The starting design is a 113-residue nanobody modelled against a cystatin domain-containing protein from Hexamita inflata. It sits along a target helix, with CDR3 reaching a neighbouring strand.

Target: MLFLLYSTQMVGGFTERSLDSIDPKIMSLVSDYMLNTVKQKDFKITSVQSQVVAGINFKFTVEFGGKRAILVVFRSLSQQIEVSSYTELNDEM

Starting design: QVQLVESGGGLVQPGRSLRLSCAASGYISSISLVAWYRQAPGKQRELVASIWRSGRAYYADSVKGRFTISRDNGKNTVYLQMNSLKPEDTAVYYCNVVGEGYWGQGTQVTVSS

Computed backbone of the complex, before any changes:
Amino acid sequence: MLFLLYSTQMVGGFTERSLDSIDPKIMSLVSDYMLNTVKQKDFKITSVQSQVVAGINFKFTVEFGGKRAILVVFRSLSQQIEVSSYTELNDEM
Amino acid sequence: QVQLVESGGGLVQPGRSLRLSCAASGYISSISLVAWYRQAPGKQRELVASIWRSGRAYYADSVKGRFTISRDNGKNTVYLQMNSLKPEDTAVYYCNVVGEGYWGQGTQVTVSS
């Protein structure tokens, strides 16, 4: 799969990242989104993955109130960042 | 369980300095990103600065060049040095472990002539 990873660096699979490798600006956007849009100040990030596209997608798995959600932050080639999606997961039971 | 205690707030004149501390207590396996937020009356809570355990830091544009965030991992404490304070810096300042759900109770900073 090495070729697929190199070939799909432009559009690739997700790679697990350590939280402390993520730019604080991106982490702060995640926190601001959860606090001010989702209205959840007591959330936990359980994992982060990255995907090379025309830019980079950062896929955060978050937990709060017995729920899980996926929050994706996109960083463009010009270094602009934005939340591109937020999806609460139905994984109770 | 982690408890966060802010200290160092107070009333100061414009142009003066304050240093805030955020001390964490309890056992936690890792301290990821610690942030200072502030909230003025009638406004949303806004990010001031954040710092990783490694020392990588981020600052809001409104405080760049005036505020410095730092941490002492041995004391499990994060500091916010606030220089050249302005009346618009008046707020309750909170520390938060980003992505862990821990918040302090806040410390009041008032900048008034």
């Amino acid at each position: 799969m090495l070729f697929l990873l190199y070939s799909t660096q432009m559009v690739g699979g997700f790679t697990e990242r350590s939280l402390d490798s993520i730019d604080p600006k991106i982490m702060s956007l995640v926190s601001d989104y959860m606090l001010n849009t989702v209205k959840q100040k007591d959330f936990k990030i359980t994992s982060v993955q990255s995907q090379v596209v025309a830019g980079i997608n950062f896929k955060f798995t978050v937990e709060f109130g017995g729920k899980r959600a996926i929050l994706v932050v996109f960083r463009s080639l010009s270094q602009q960042i934005e939340v591109s999606s937020y999806t609460e997961l139905n994984d109770e039971m | 369980q982690v408890q966060l205690v802010e200290s160092g707030g107070g009333l100061v004149q414009p142009g003066r300095s304050l240093r805030l501390s955020c001390a964490a207590s309890g056992y936690i396996s890792s301290i990821s990103l610690v942030a200072w937020y502030r909230q003025a009356p009638g406004k949303q809570r806004e990010l001031v600065a954040s710092i990783w355990r490694s020392g990588r830091a981020y600052y809001a544009d409104s405080v760049k060049g005036r505020f410095t965030i730092s941490r002492d991992n041995g004391k499990n404490t994060v500091y916010l040095q606030m220089n050249s304070l302005k009346p618009e810096d008046t707020a309750v300042y909170y520390c938060n472990v980003v992505g862990e759900g821990y918040w302090g109770q806040g410390t009041q900073v008032t900048v008034s002539s």

Residues are numbered sequentially along each chain, not by an antibody scheme. At one end of the helix, binder Leu33, Trp52, Arg56 and Tyr58 surround target Pro24. Further along, binder Leu47 and Ser50 meet target Ser28, while binder Tyr37 and Trp103 rest against target Leu35. Binder Gly99 and Gly101 form backbone hydrogen bonds with target Ile45 and Phe43, respectively.

Every structure and every effect on binding here is computed, not measured. Each mutant is built from the best design so far and compared with it.

## Positions 56, 58 and 101

Does combining p.Arg56Pro, p.Tyr58Leu and p.Gly101Ser sacrifice binding strength?

Prediction: Yes, a great deal. No reliable pose emerges. Proline cannot reproduce the arginine's hydrogen bond to the backbone of target Asp20, and leucine lacks the ring that covers target Pro24 and Lys25, but the mutations' effects cannot be separated.

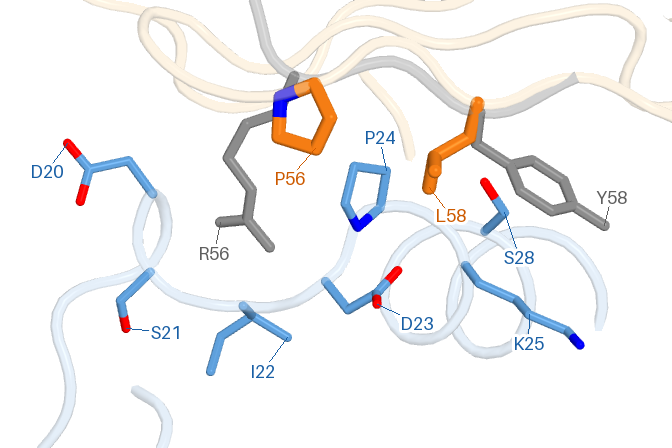
Mutations p.Tyr58Leu and p.Arg56Pro overlaid on the earlier pose, with old side chains gray, new ones orange, and target residues including Asp20, Pro24 and Lys25 blue. In every panel, a dashed line is a polar contact in that particular model; the description keeps to bonds found in a majority of the models.

## Positions 50 and 99

What consequence do p.Ser50Arg and p.Gly99Pro have for binding?

Prediction: Binding becomes much weaker. The nanobody cannot be placed with confidence. Arginine may crowd target Ser28, and proline, with no amide hydrogen, may disrupt backbone pairing with target Ile45.

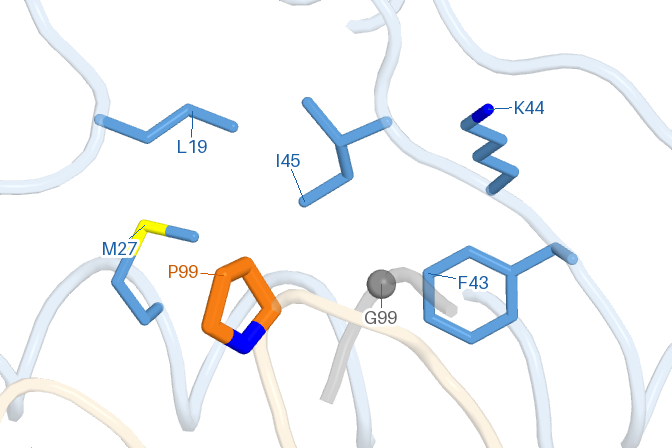
Mutation p.Gly99Pro beside target Phe43, Lys44 and Ile45.

## Position 50

Does the p.Ser50Tyr mutant hold the target more tightly?

Prediction: Seemingly not; its grip loosens greatly. Serine hydrogen-bonds to target Ser28, whereas tyrosine yields no dependable pose. The space against the helix is probably too small for a ring.

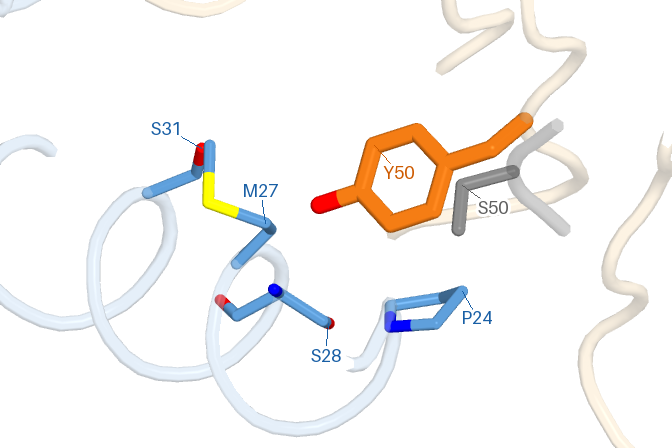
Mutation p.Ser50Tyr with target Met27, Ser28 and Ser31.

## Positions 33, 99 and 101

Do p.Leu33Arg, p.Gly99Leu and p.Gly101Asp cost binding strength?

Prediction: Yes, heavily. The resulting pose is uncertain. A charge replaces leucine against nonpolar target Pro24 and Met27, and both strand-pairing glycines acquire side chains. Any of these could be responsible.

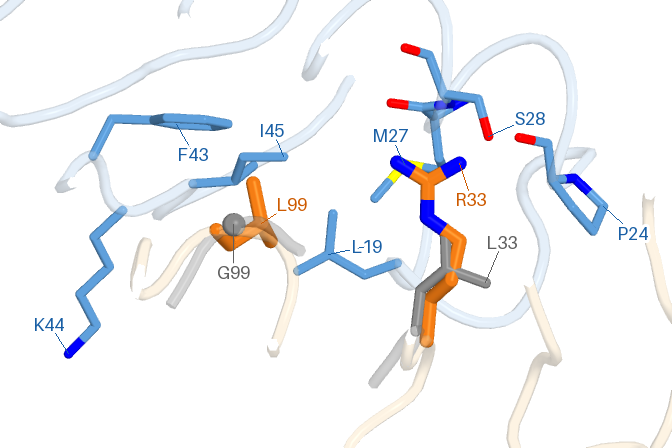
Mutations p.Gly99Leu and p.Leu33Arg overlaid on the earlier pose, near target Pro24, Met27 and Ile45.

## Positions 30, 33 and 52

What do p.Ser30Asp, p.Leu33Phe and p.Trp52Phe do to binding?

Prediction: Binding becomes stronger, and all three carry forward. Position 30 makes no lasting contact either way, and Phe33 keeps leucine's partners. Phe52 trades tryptophan's hydrogen bond to the backbone of target Ile22 for packing against that residue, while binder Val98 now meets target Ser31. The fit may be closer, but no single mutation can take the credit.

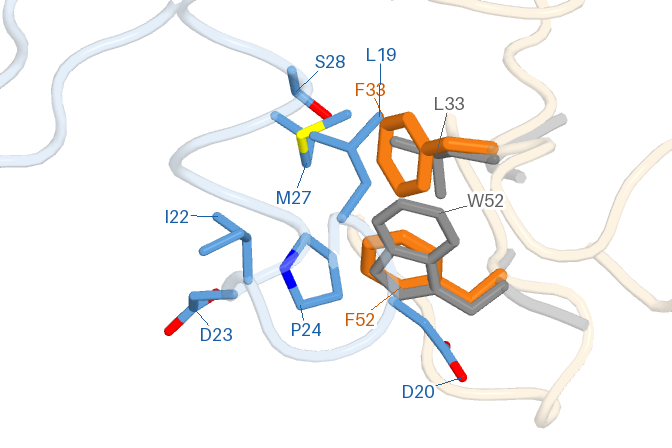
Mutations p.Trp52Phe and p.Leu33Phe with target Ile22, Pro24 and Met27.

## Positions 30 and 99

Does the mutant with p.Asp30Leu and p.Gly99Leu hold on more tightly?

Prediction: Seemingly not; its grip is far looser. Position 30 still has no steady partner. Leu99 touches target Leu19 and Ile45 but loses glycine's backbone bond to Ile45, suggesting that nonpolar packing is a poor substitute for strand pairing.

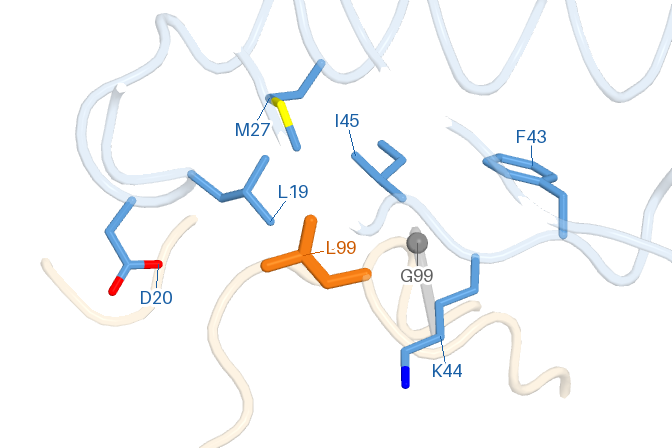
Mutation p.Gly99Leu with target Leu19 and Ile45.

## Positions 98 and 101

Is strength sacrificed by p.Val98Ile with p.Gly101Ala?

Prediction: Yes, strength falls. Ile98 still meets target Ser31, and Ala101 keeps the backbone bond to target Phe43 while adding contact with Asp42. However, binder Tyr37 loses its bond to the backbone of target Asp32. The extra bulk may shift the nanobody.

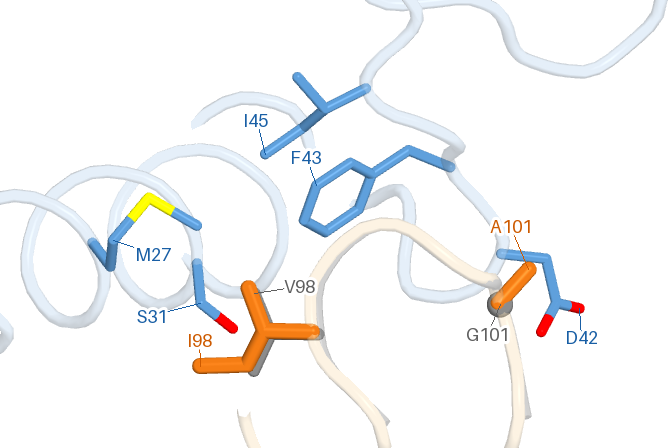
Mutations p.Val98Ile and p.Gly101Ala with target Ser31, Asp42 and Phe43.

## Position 98

What consequence does p.Val98Gln have for binding?

Prediction: Binding weakens sharply. Valine rests against target Ser31, while glutamine leaves no trustworthy pose. A compact, branched residue probably fits here and supports the CDR3 backbone better than a long, polar one.

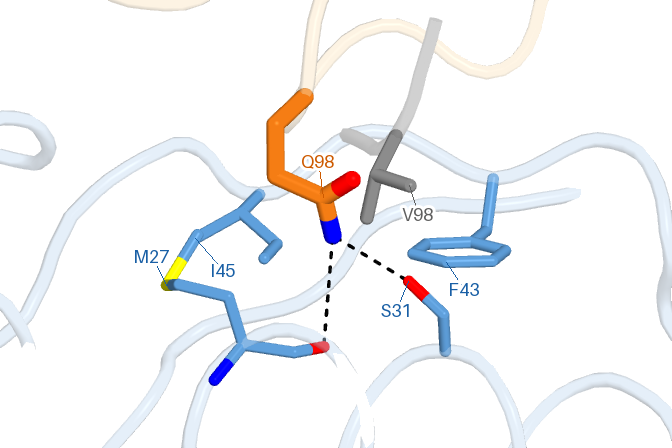
Mutation p.Val98Gln with target Met27, Ser31 and Ile45.

## Positions 30, 58 and 100

Do p.Asp30Asn, p.Tyr58Phe and p.Glu100Arg tighten the hold?

Prediction: Seemingly not; it loosens. Positions 30 and 100 remain peripheral. Tyr58 covers target Pro24, Lys25 and Ser28, but Phe58 keeps only Lys25. Binder Tyr37 and Ser50 also lose hydrogen bonds, and Phe52 leaves target Met27. The missing hydroxyl or the charge reversal near target Lys44 could contribute.

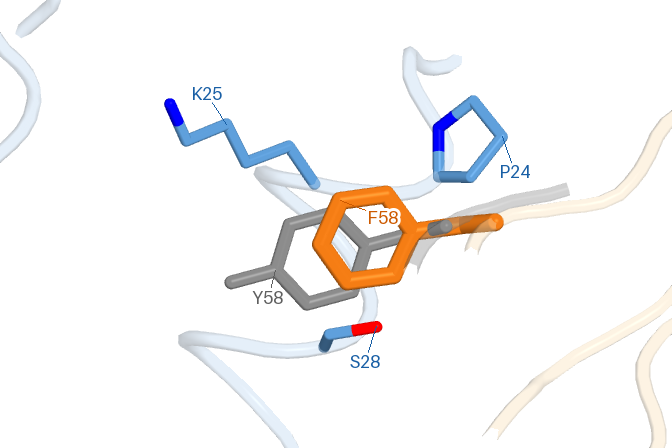
Mutation p.Tyr58Phe with target Pro24, Lys25 and Ser28.

## Positions 52 and 100

Does pairing p.Phe52Tyr with p.Glu100Gln sacrifice strength?

Prediction: No, strength improves, and both are kept. Tyr52 gives up target Met27 but retains the other packing and hydrogen-bonds to the backbone of target Leu19 and Ile22. Gln100 only grazes target Phe43, and binder Gly101 loses its bond to that residue. A hydroxyl satisfying exposed backbone is a plausible explanation, though it is not tested alone.

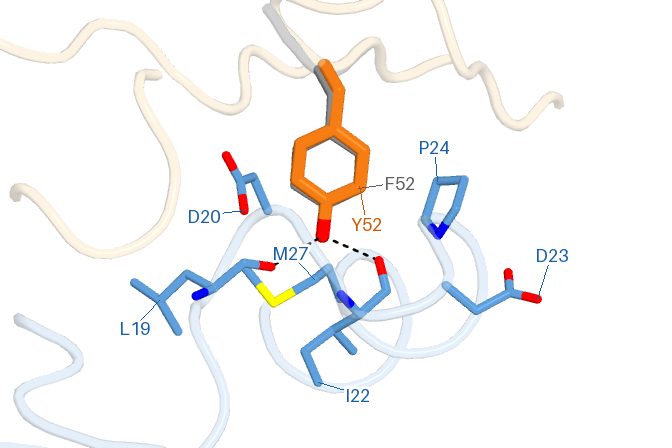
Mutation p.Phe52Tyr with target Leu19, Ile22 and Pro24.

## Positions 33, 52 and 56

How do p.Phe33Met, p.Tyr52Phe and p.Arg56Met affect binding?

Prediction: Binding becomes far weaker. Met33 keeps the same partners, but positions 52 and 56 lose their hydrogen bonds to the target backbone at Leu19, Asp20 and Ile22. Binder Tyr37, Leu47 and Tyr58 also lose contacts, although Gly101 regains its bond. Nonpolar packing alone seems insufficient at this end of the helix.

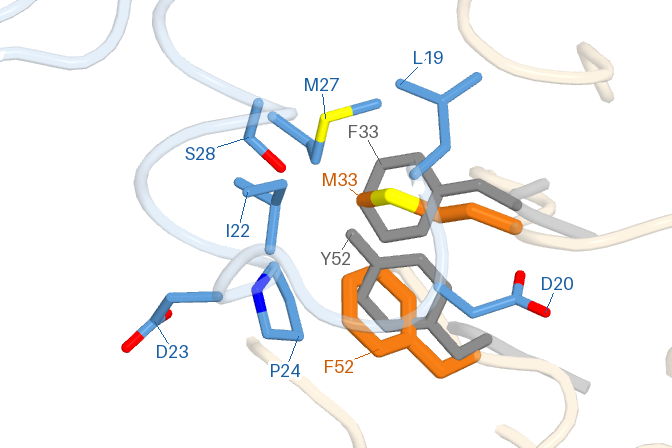
Mutations p.Tyr52Phe and p.Phe33Met with target Ile22, Pro24 and Met27.

## Positions 56 and 100

Does the mutant with p.Arg56Ser and p.Gln100Ser grip more firmly?

Prediction: Seemingly not; its grip slackens greatly. Arginine bonds to the backbone of target Asp20 and lies against Pro24, whereas Ser56 merely brushes Pro24. Position 100 stays marginal, so losing arginine's reach is the likelier cause.

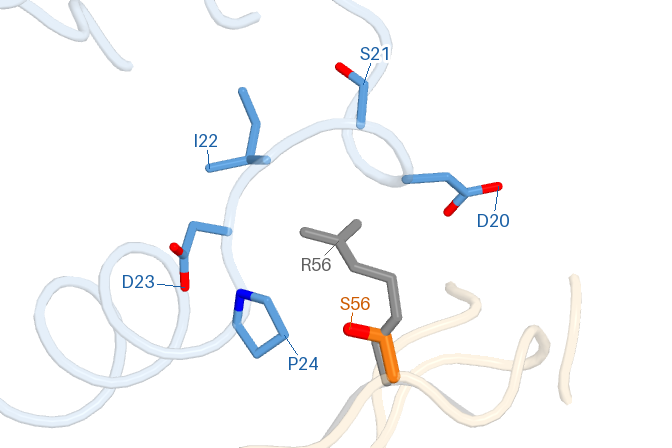
Mutation p.Arg56Ser with target Asp20 and Pro24.

## Position 98 again

With Tyr52 and Gln100 now in the binder, does p.Val98Gln sacrifice strength?

Prediction: Yes, severely again. Valine's contact with target Ser31 gives way to an unresolved pose. The intervening mutations apparently do nothing to accommodate glutamine.

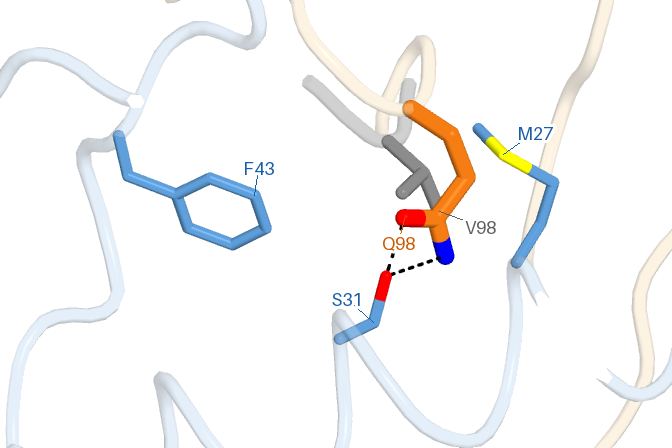
Mutation p.Val98Gln with target Met27, Ser31 and Phe43.

## Positions 52 and 96

What consequence do p.Tyr52Asn and p.Asn96Tyr have?

Prediction: Essentially none; binding is about the same, and neither is kept. Asn52 retains only target Pro24, and binder Arg56 loses its bond to target Asp20. Meanwhile, position 96 goes from grazing target Ser31 to packing against Phe43, binder Arg53 forms a salt bridge with target Asp20, and binder Tyr37 gains a bond to target Asp32. Gains and losses may cancel.

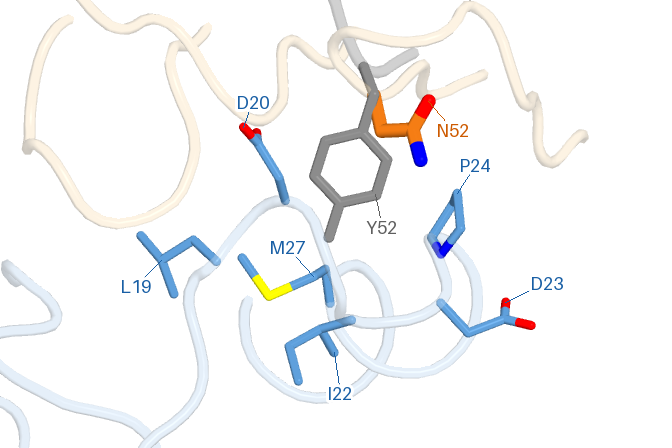
Mutation p.Tyr52Asn with target Leu19, Asp20 and Pro24.

## Arginine at position 58

Does the p.Tyr58Arg mutant hold on more tightly?

Prediction: Seemingly not; its hold is much weaker. Arginine loses the ring's contacts with target Pro24 and Ser28 and puts a positive charge beside Lys25, which probably repels it. Binder Tyr37, Leu47 and Ser50 lose helix contacts too, though Gly101 recovers its strand bond.

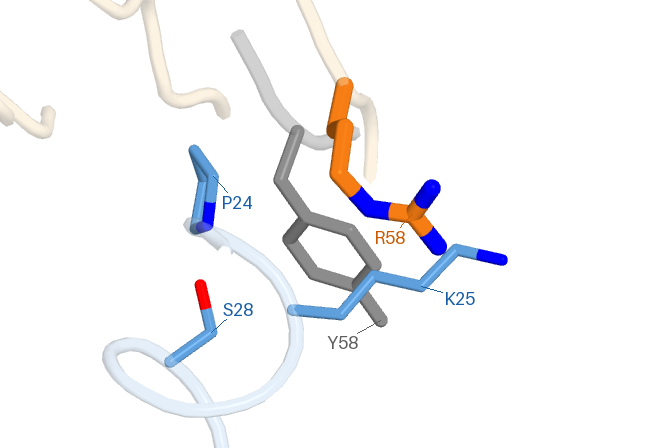
Mutation p.Tyr58Arg with target Pro24, Lys25 and Ser28.

## Positions 52 and 56

Do p.Tyr52Arg and p.Arg56Leu give up binding strength?

Prediction: Yes, by a wide margin. Both replaced side chains bond to the target backbone between Leu19 and Ile22. Losing those bonds is a reasonable suspect, but there is no credible new pose to inspect.

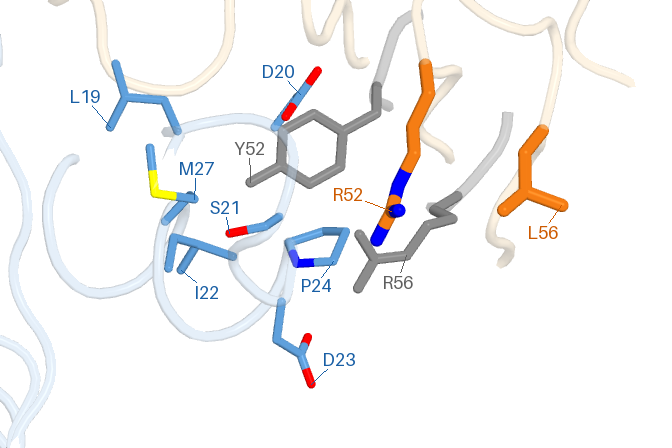
Mutations p.Tyr52Arg and p.Arg56Leu with target Leu19, Asp20 and Ile22.

## Position 33

What does p.Phe33Leu do to binding?

Prediction: Binding becomes stronger, and this return to leucine is kept. Both residues touch target Pro24 and Met27. Binder Ile31 now reaches target Leu19 and Asp20, while binder Tyr37 and Val98 lose their respective contacts with target Asp32 and Ser31. The smaller side chain may let CDR1 settle closer. Phenylalanine's earlier arrival in an improved mutant was no proof that it helped.

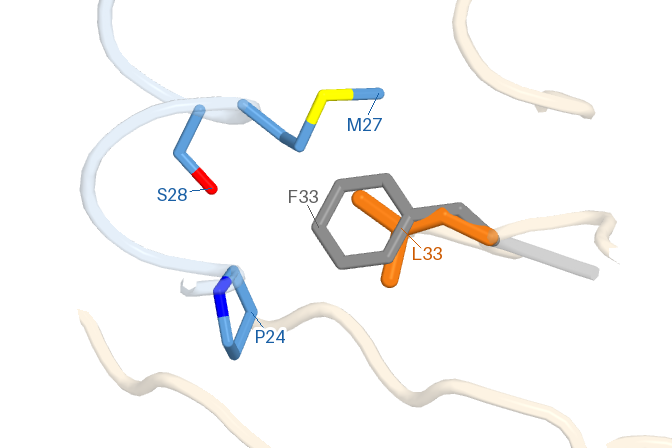
Mutation p.Phe33Leu with target Pro24 and Met27.

## Positions 31, 57 and 58

Do p.Ile31Lys, p.Ala57Leu and p.Tyr58Phe give a tighter grip?

Prediction: Seemingly not; the grip stays similar, and none is kept. Lys31 retains target Asp20 but loses Leu19, and position 57 still only skims target Pro24. This time Phe58 keeps all of tyrosine's partners, suggesting that the ring matters more than the hydroxyl.

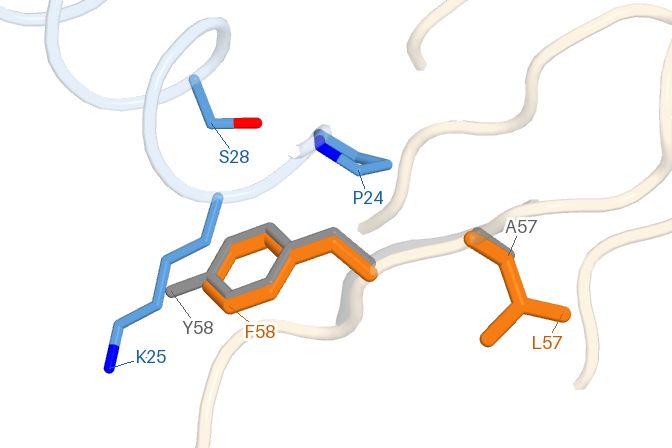
Mutations p.Tyr58Phe and p.Ala57Leu with target Pro24, Lys25 and Ser28.

## Aspartate at position 58

Does p.Tyr58Asp sacrifice binding strength?

Prediction: Yes, greatly. Aspartate touches target Lys25 but loses Pro24 and Ser28. Since both charges fare badly here, the ring's broad surface probably matters more than complementing the lysine.

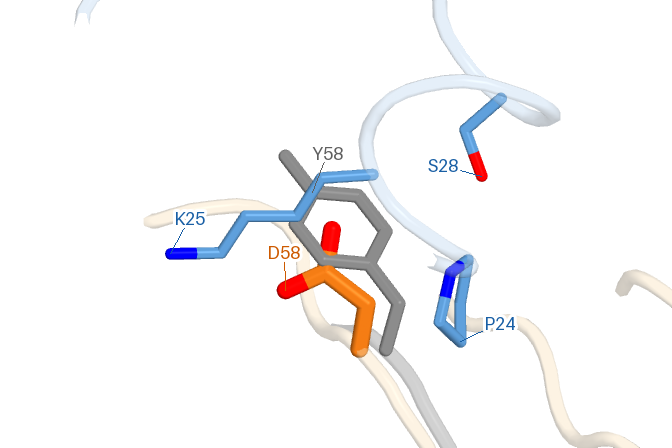
Mutation p.Tyr58Asp with target Pro24, Lys25 and Ser28.

## What the target asks of a binder

The best design overall carries p.Ser30Asp, p.Trp52Tyr and p.Glu100Gln. It is predicted to bind far better than the start, with a confidently modelled interface.

Final design: QVQLVESGGGLVQPGRSLRLSCAASGYISDISLVAWYRQAPGKQRELVASIYRSGRAYYADSVKGRFTISRDNGKNTVYLQMNSLKPEDTAVYYCNVVGQGYWGQGTQVTVSS

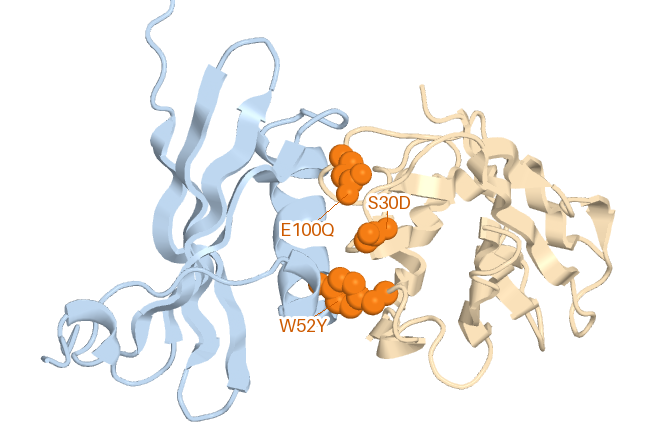
The final complex, with the target pale blue, the binder pale orange, and side chains that differ from the start as orange spheres.

Around target Pro24, the predictions favor packing combined with hydrogen bonds to the nearby backbone. In the binder, that means leucine over phenylalanine at 33, an aromatic ring at 58, and Tyr52 and Arg56 reaching the target backbone from Leu19 to Ile22. Every mutant replacing Arg56 fares much worse, though none changes it alone. Tyr52 appears replaceable when other contacts compensate.

Further along, the favored design keeps binder Tyr37, Gln44, Arg45, Leu47 and Trp103 against the helix, although no mutant tests them. It also keeps small Ser50, compact Val98, and Gly99 paired with the backbone of target Ile45.

The predictions argue against bulk at binder position 50, either charge at 58, glutamine at 98, and replacing the glycine at 99.